The target was the alpha chain of tryptophan synthase, the subunit that supplies indole for making tryptophan. The site was a pocket lined by strands and rimmed by loops and helices, and the binder was a nanobody of 116 residues.

The target sequence: MNRISQAFSRGKAFIPYITCGDPSLEVTEQLVYAMADAGADLIELGIPFSDPTAEGSVIQAASKRALDNGTTTDNIFKMVKKVRKNLGIPLIFMTYANVVFSYGTERFIKRAAELDMDGLILPDVPFEEKEDFAGMCRKYGLDLISMIAPTSEERISMIAEEAGGFIYCVSSLGVTGVRSNITTDIGHMISLVKKSRNIPCAVGFGISTPEQAAEMSRQCDGVIVGSAIVKLCGEYGKNCVPYIAEYVKKMKEAVQGIL

The starting nanobody: EVKLVESGGGLVQPGGSLRLSCAASGSAFIFEEMGWYRQTPGKQRDLVADIDIGGDTDYGDSVKGRFTISRDNTKNTVYLQMNSLKPEDTAVYYCYGLLFHMLEYWGQGTQVTVSS

Structure prediction before any mutation:
């Protein structure tokens, strides 16, 4: 049907995240091609934003490197335009609401759709406050990706009915409290989503190794990895492409059962 | 409105111990990573320790073997046991948490002072 749905049709999906412009947009472009060739089914492209007082973390360091090298939303858009000449796998922007507001919300979403992006993730916007973004995404044919944590069946059903593309499943403290097993809570939540709507569910936490990816993929339709890949970008800099390609290959093989 | 609240800082003699705690409030989500950074005046924040949701840890070189990080995922809380404290460990200690491999949250910081 659409490209996001097709990403999950070939078995369990592997979904890497990278910060655009870390260490440069040239490397980011090479990473997109290399990760797709290595077996990535969908790629999350982070649009950097950093608070200079928070310098030092892996993710903040990646954003600082990108911004220090002159990365902007507009030059990310130029890179995506170039990528789309040669590559058709699903691409999703992941960023903060303030980045979208500062660019102009309709202007951002319209340009992303013109660049043939498939979706948008705004992790700092709760479900109850997303309608302005969701309306614009529908208008221009983008999927606003929903995030779900373990919660009541009624709330899971409500979120699943409005979701597009796939559901980003996360862990939570949950109403069930102290005795919750994180893996069991996720599997149960996904089963409740599937009762309400047949939409792909991907998990994006607690996964850095092929063994962890294989284990989690038994509970879901795909796995999402960010921090492990961002650490490799920081470690290898401009030389990171072959190391990340090998990591993606091993992770994809693991979720497919080829360990 | 996610908030991270540190506790357990203070004044301690060299060779002593402290246990820092950091509890997240206002988040429906368990953090992918939680950890501690420290900062002395005029310097950038340095990694002290971090721990992912699965329990994998990383430590700064100067604290290996003396500090132990742990977390309680049911409370979205991270702990730092600091043993064999040295004057060089004197700093403001900041708790941090990571959600969705991109959203970073930081505490206000708690002072640790190691002096006789």
């Amino acid at each position: 049907m659409n490209r996001i749905s097709q990403a999950f049709s070939r078995g369990k999906a592997f979904i890497p995240y990278i910060t655009c412009g870390d260490p440069s947009l040239e490397v980011t472009e090479q990473l997109v091609y290399a990760m797709a060739d290595a077996g990535a089914d969908l790629i999350e492209l982070g649009i950097p934003f950093s608070d200079p007082t928070a310098e030092g973390s892996v993710i903040q360091a990646a954003s600082k490197r990108a911004l220090d090298n002159g990365t902007t939303t507009d030059n990310i858009f130029k890179m995506v335009k170039k990528v789309r000449k040669n590559l058709g796998i699903p691409l999703i922007f992941m960023t903060y609401a303030n980045v979208v507001f500062s660019y102009g919300t309709e202007r951002f979403i319209k340009r992303a759709a013109e660049l043939d992006m498939d979706g948008l993730i705004l992790p700092d916007v709760p479900f109850e406050e997303k309608e302005d973004f969701a309306g614009m995404c529908r208008k221009y044919g983008l999927d606003l990706i929903s995030m779900i944590a373990p919660t009541s069946e009624e709330r899971i059903s409500m979120i699943a009915e409005e979701a597009g593309g796939f559901i980003y499943c996360v862990s939570s403290l949950g109403v069930t409290g102290v005795r919750s097993n994180i893996t069991t809570d996720i599997g149960h939540m996904i089963s409740l989503v599937k009762k309400s709507r047949n939409i792909p569910c991907a998990v994006g936490f607690g996964i850095s190794t092929p063994e962890q990816a294989a284990e989690m993929s038994r509970q879901c339709d795909g796995v999402i990895v960010g921090s492990a890949i961002v650490k490799l970008c920081g470690e290898y800099g401009k030389n990171c492409v072959p190391y990340i390609a090998e990591y993606v290959k091993k992770m994809k093989e693991a979720v497919q059962g080829i360990l | 409105e996610v908030k991270l609240v540190e506790s357990g800082g203070g004044l301690v003699q060299p060779g002593g111990s402290l246990r820092l705690s950091c509890a997240a409030s206002g988040s429906a989500f368990i953090f992918e990573e939680m950890g501690w950074y420290r900062q002395t005046p005029g310097k950038q924040r340095d990694l002290v320790a971090d721990i992912d949701i699965g329990g994998d840890t990383d430590y700064g070189d100067s604290v290996k073997g003396r500090f132990t990080i742990s977390r309680d995922n049911t409370k979205n809380t991270v702990y730092l046991q600091m043993n064999s404290l040295k004057p060089e460990d004197t700093a403001v200690y900041y708790c941090y948490g990571l959600l969705f491999h991109m959203l970073e949250y930081w505490g206000q910081g708690t002072q640790v002072t190691v002096s006789s």

Numbering runs sequentially along each chain, without an antibody scheme. All structures and outcomes were computed, so every change in binding is a prediction rather than a measurement.

At the start, the nanobody's CDR3 loop reached into the pocket with Phe100, His101, Met102 and Leu103. CDR1 lay along the target's loop from Val170 to Leu173, and CDR2 met the target's Ile182 and Phe205. Each design was compared with its parent, the best sequence up to that point.

## Design 1: position 30

Threonine in place of Ile30, in CDR1, was predicted to be neutral. Isoleucine had rested against the target's Ser172 and Leu173, with a backbone hydrogen bond to Ser171. Threonine only grazed these residues, and the binder's Gln44 lost its hydrogen bond to the target's Glu55. These contacts apparently mattered little, and the parent stayed.

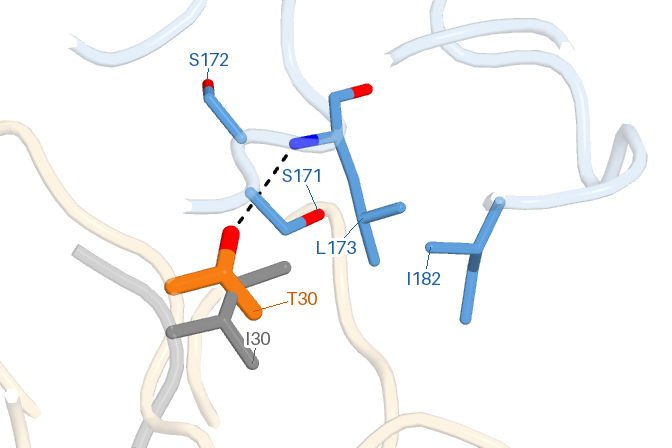
Threonine (new side chain, orange) in place of Ile30 (old, gray), with the target's Ser171, Ser172 and Leu173 in blue. Only one of the repeated predictions is pictured each time, with dashes for its possible hydrogen bonds; the text goes by what most predictions agree on, which may be fewer bonds.

## Design 2: position 29

Tryptophan in place of Phe29, also in CDR1, brought no predicted gain or loss. The larger ring kept phenylalanine's contacts with the target's Ala149 and Val170 and added Ile148, while the binder's Gln44 again lost its bond. This patch seemed to have room for a bigger aromatic without rewarding it, and the mutation was dropped.

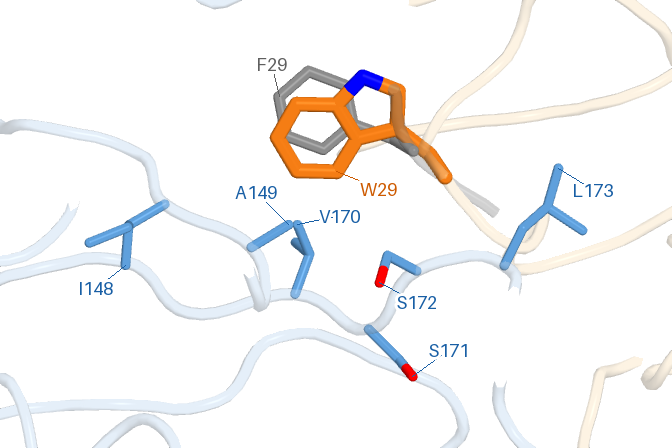
Tryptophan in place of Phe29, near the target's Ile148, Ala149 and Val170.

## Design 3: positions 98 and 100

Glutamate in place of Leu98 and leucine in place of Phe100 together gave a large predicted loss. In the parent, Leu98 touched the target's Ile59, and Phe100 lay against Pro123, Met147 and Val170. The mutant could not be placed reliably. A charge beside a hydrophobic residue, or the loss of a broad ring, could each have been responsible. Both were discarded.

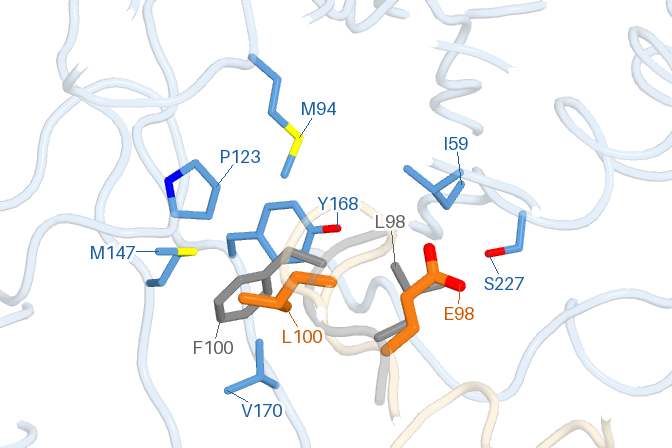
Glutamate in place of Leu98 and leucine in place of Phe100, with the target's Ile59, Pro123, Met147 and Val170.

## Design 4: positions 33 and 104

With tyrosine in place of Glu33 and glutamine in place of Glu104, the design underperformed badly in silico. Glu33, in CDR1, had formed a salt bridge with the target's Lys231. Glu104, in CDR3, had hydrogen-bonded to the target's Ser57 and the backbone of Gln60. No trustworthy model of the complex emerged, so the removal of either negative charge remained only a possible cause. The parent stood.

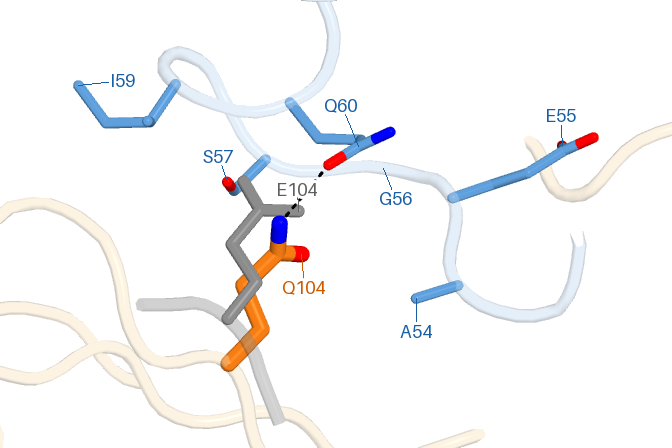
Glutamine in place of Glu104, near the target's Ser57, Ile59 and Gln60.

## Design 5: positions 29 and 56

Tyrosine in place of Phe29, with threonine in place of Asp56, outperformed the parent in silico. Tyrosine kept the same target partners, Ala149 and Val170. In CDR2, aspartate had scarcely reached the target's Gln212, whereas threonine hydrogen-bonded to it. The framework's Tyr37 and Gln44 lost hydrogen bonds to the target's Gly56 and Glu55. The new bond was a plausible source of the gain, though neither mutation was tested alone. This design became the parent.

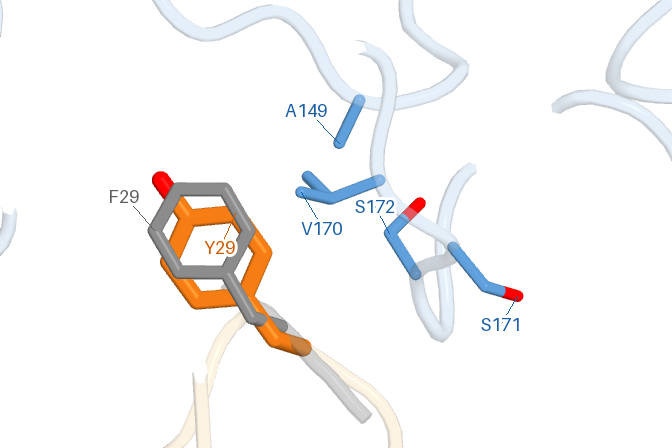
Tyrosine in place of Phe29, beside the target's Ala149 and Val170.

## Design 6: positions 29 and 96

Phenylalanine in place of Tyr29 and histidine in place of the binder's Tyr96 were predicted to be neutral as a pair. Either ring at 29 met the target's Ala149 and Val170, and either ring at 96 met Ser57. Unless the two effects cancelled, neither tyrosine hydroxyl contributed much. The parent was retained.

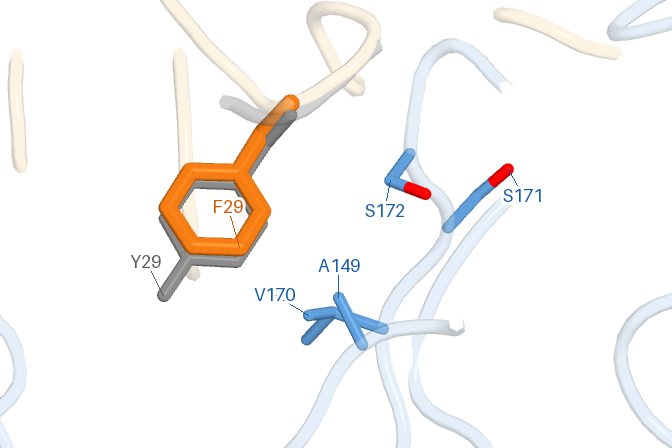
Phenylalanine in place of Tyr29, beside the target's Ala149 and Val170.

## Design 7: positions 30 and 103

A large predicted loss followed from serine in place of Ile30 and phenylalanine in place of Leu103. Serine gave up the backbone bond to the target's Ser171 but hydrogen-bonded to the backbone of Ser172 and Leu173. Phenylalanine kept leucine's target neighbors, Tyr96, Pro123 and Asp124, yet the binder's Met102 lost touch with Pro123, and its Tyr96 with Ser57. Since threonine had been tolerated at 30, crowding by the new ring seemed the likelier cause, though unproven. Neither mutation was kept.

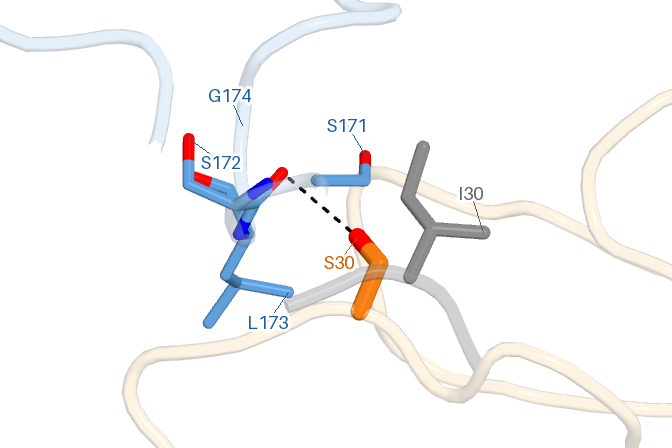
Serine in place of Ile30, along the target's Ser171, Ser172 and Leu173.

## Design 8: position 102

Isoleucine in place of Met102, in CDR3, was predicted to be beneficial. It preserved methionine's contacts with the target's Tyr17, Met94, Thr95, Tyr96 and Pro123, along with the backbone hydrogen bond to Tyr96, and it also reached Ile59. Next door, the binder's His101 gained contact with the target's Ile224 but lost its bond to Glu44. A branched, less flexible side chain probably fitted this largely hydrophobic pocket more snugly. The mutation was carried forward.

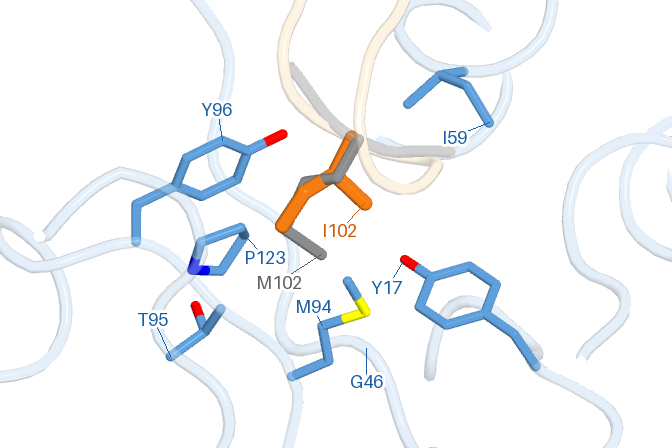
Isoleucine in place of Met102, among the target's Tyr17, Ile59, Met94, Tyr96 and Pro123.

## Design 9: positions 29 and 104

Phenylalanine in place of Tyr29, combined with glycine in place of Glu104, was predicted to be strongly deleterious. The ring's contacts were unchanged, but glycine lost glutamate's hydrogen bond to the target's Ser57 and only brushed Gln60. The binder's Ile30 came away from the target's Ser171, and new bonds from the framework's Tyr37 and Trp106 did not compensate. Phe29 had been tolerated earlier, so suspicion fell on glycine, which may also have loosened CDR3. The parent stayed.

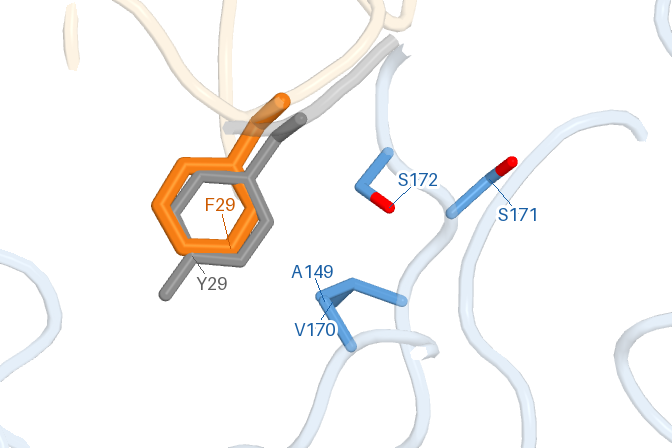
Phenylalanine in place of Tyr29, with the target's Ala149, Val170 and Ser171.

## Design 10: position 28

Glutamate in place of Ala28, in CDR1, performed about as well as the parent in silico. Alanine's backbone had hydrogen-bonded to that of the target's Leu173, whereas glutamate merely skirted that loop. The bond seemed dispensable and the charge found no partner, so alanine remained.

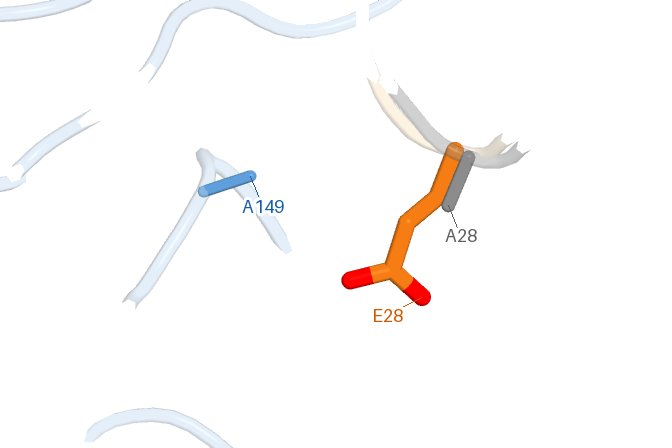
Glutamate in place of Ala28, shown with the target's Ala149.

## Design 11: position 101

Tryptophan in place of His101 produced a steep predicted loss. Histidine had nestled among the target's Tyr17, Met94, Tyr168, Gly204, Ile224 and Gly226. Tryptophan still hydrogen-bonded to Tyr168, but it left Met94, Gly204 and Ile224 for Ile59 and Ser227, and the binder's Ile102 lost contact with the target's Thr95. The double ring was probably too large to sit as deeply. Histidine was retained.

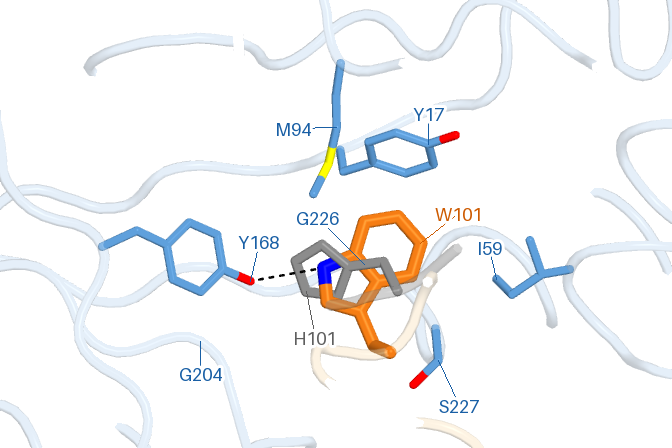
Tryptophan in place of His101, among the target's Tyr17, Met94, Tyr168, Gly204 and Gly226.

## Design 12: position 30

With phenylalanine in place of Ile30, the design underperformed in silico. The ring kept all of isoleucine's contacts with the target's Ser171, Ser172 and Leu173, including the backbone bond, and added Ile182. The contacts did not explain the loss, although the extra bulk may have strained the fit. The mutation was set aside.

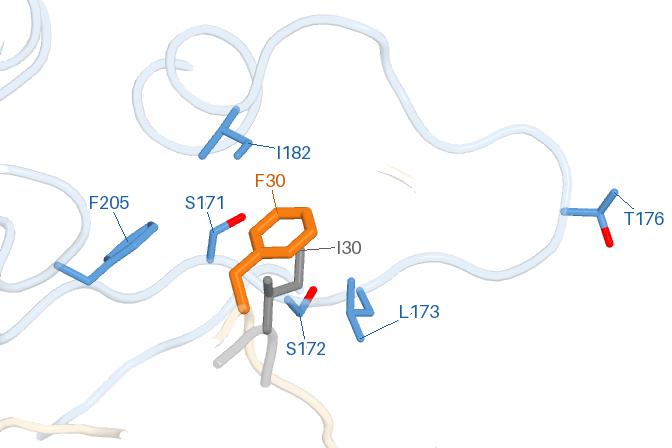
Phenylalanine in place of Ile30, near the target's Ser171, Ser172, Leu173 and Ile182.

## Design 13: positions 103 and 104

Isoleucine in place of Leu103 and lysine in place of Glu104 were together predicted to be highly deleterious. Leucine had sat against the target's Tyr96, Pro123 and Asp124, and glutamate had bonded to Ser57. The mutant's position on the target was too uncertain to interpret. Altered branching or reversed charge could have disturbed CDR3, and both were dropped.

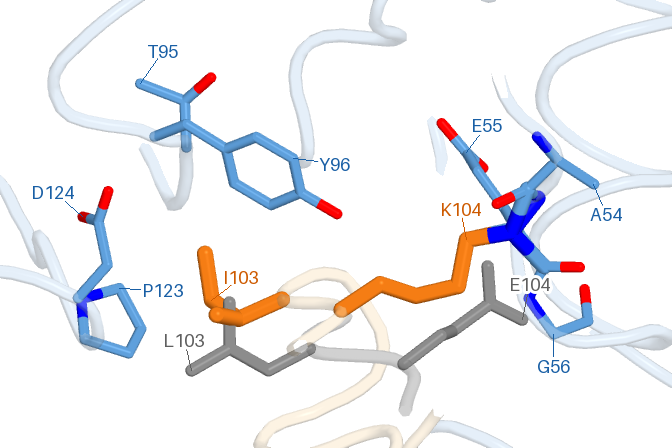
Isoleucine in place of Leu103 and lysine in place of Glu104, with the target's Glu55, Tyr96, Pro123 and Asp124.

## Design 14: position 30

Alanine in place of Ile30 left predicted binding essentially unchanged. It kept the backbone bond and contact with the target's Ser171 while giving up Ser172 and Leu173. As with threonine, shrinking this side chain cost little, suggesting that its hydrophobic contacts were not essential. Isoleucine stayed in the parent.

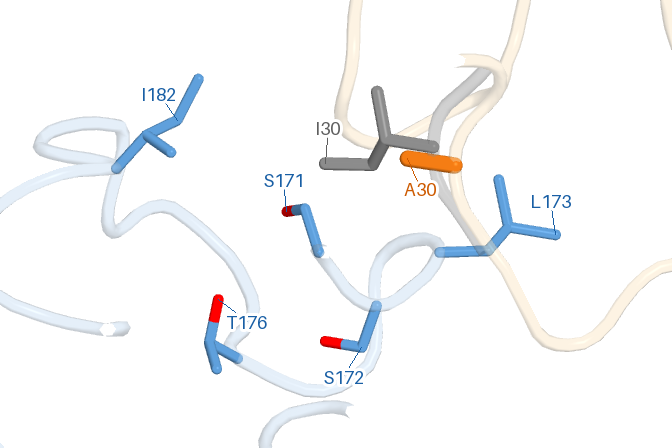
Alanine in place of Ile30, beside the target's Ser171, Ser172 and Leu173.

## Design 15: positions 53 and 103

Proline in place of both Ile53 and Leu103 gave a severe predicted loss. Ile53, in CDR2, had leaned on the target's Ile182 and Phe205, and Leu103 on Tyr96, Pro123 and Asp124. The mutant found no dependable binding position. Proline restricts the backbone and removes its amide hydrogen, so either loop might have been distorted. The parent stood.

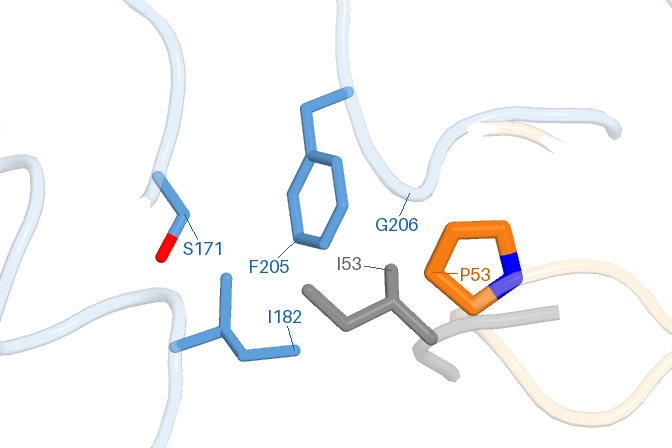
Proline in place of Ile53, near the target's Ile182 and Phe205.

## Design 16: positions 52 and 53

Asparagine in place of Asp52 and alanine in place of Ile53 yielded a predicted gain. Aspartate had hardly reached the target's Ser208, but asparagine hydrogen-bonded to it and touched Gly206. Alanine kept Phe205 and released Ile182. Elsewhere in CDR2, Gly54 gained a backbone bond to the target's Gln212, Thr56 bonded to Ser208, and Asp58 formed a salt bridge with Lys231. The neutral amide and smaller neighbor may have let the loop settle closer, though their shares could not be separated. Both were kept.

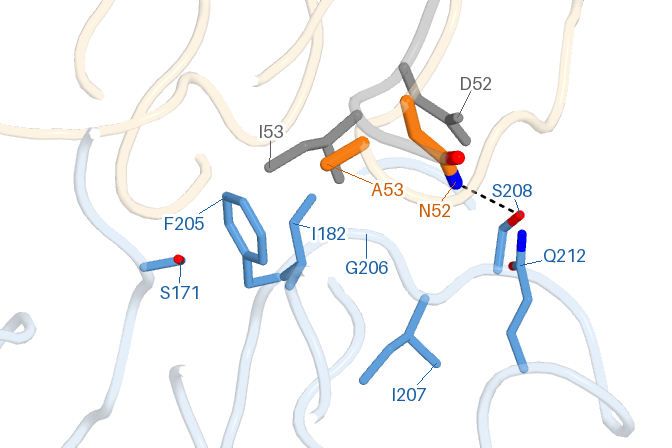
Asparagine in place of Asp52 and alanine in place of Ile53, with the target's Phe205, Gly206, Ser208 and Gln212.

## The resulting nanobody

Design 16 was the best overall, carrying Tyr29, Asn52, Ala53, Thr56 and Ile102. It far outperformed the starting nanobody in silico, although its modelled interface was only moderately certain.

Its sequence: EVKLVESGGGLVQPGGSLRLSCAASGSAYIFEEMGWYRQTPGKQRDLVADINAGGTTDYGDSVKGRFTISRDNTKNTVYLQMNSLKPEDTAVYYCYGLLFHILEYWGQGTQVTVSS

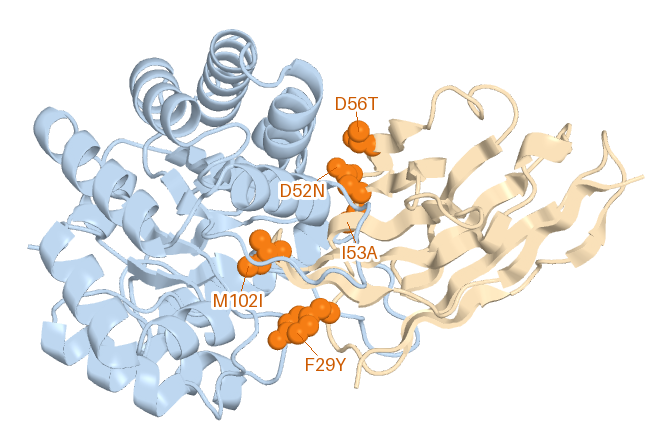
The final complex, with the target in pale blue, the binder in pale orange and the side chains that differ from the start as orange spheres.

## What this target wanted

The predictions favored a closely fitted CDR3. Histidine at 101 bonded to the target's Tyr168, and tryptophan there fared much worse. At 102, isoleucine beat methionine in the hydrophobic pocket. The predictions also supported keeping Leu98, Phe100, Leu103 and Glu104, although these were only ever changed in pairs.

In CDR2, they favored compact, neutral residues: asparagine at 52 and threonine at 56 to bond with the target's Ser208 and Gln212, and alanine at 53 against Phe205. The binder's Asp50 and Asp58 supplied negative charge for the target's Lys231, though neither was varied. CDR1 was more forgiving, accepting each aromatic tried at 29 and small or aliphatic residues at 30.

On these predictions, the things to avoid were bulky rings at 30 and 101 and, less certainly, prolines in the contacting loops, a charge at 98, and the loss of Leu103 or Glu104.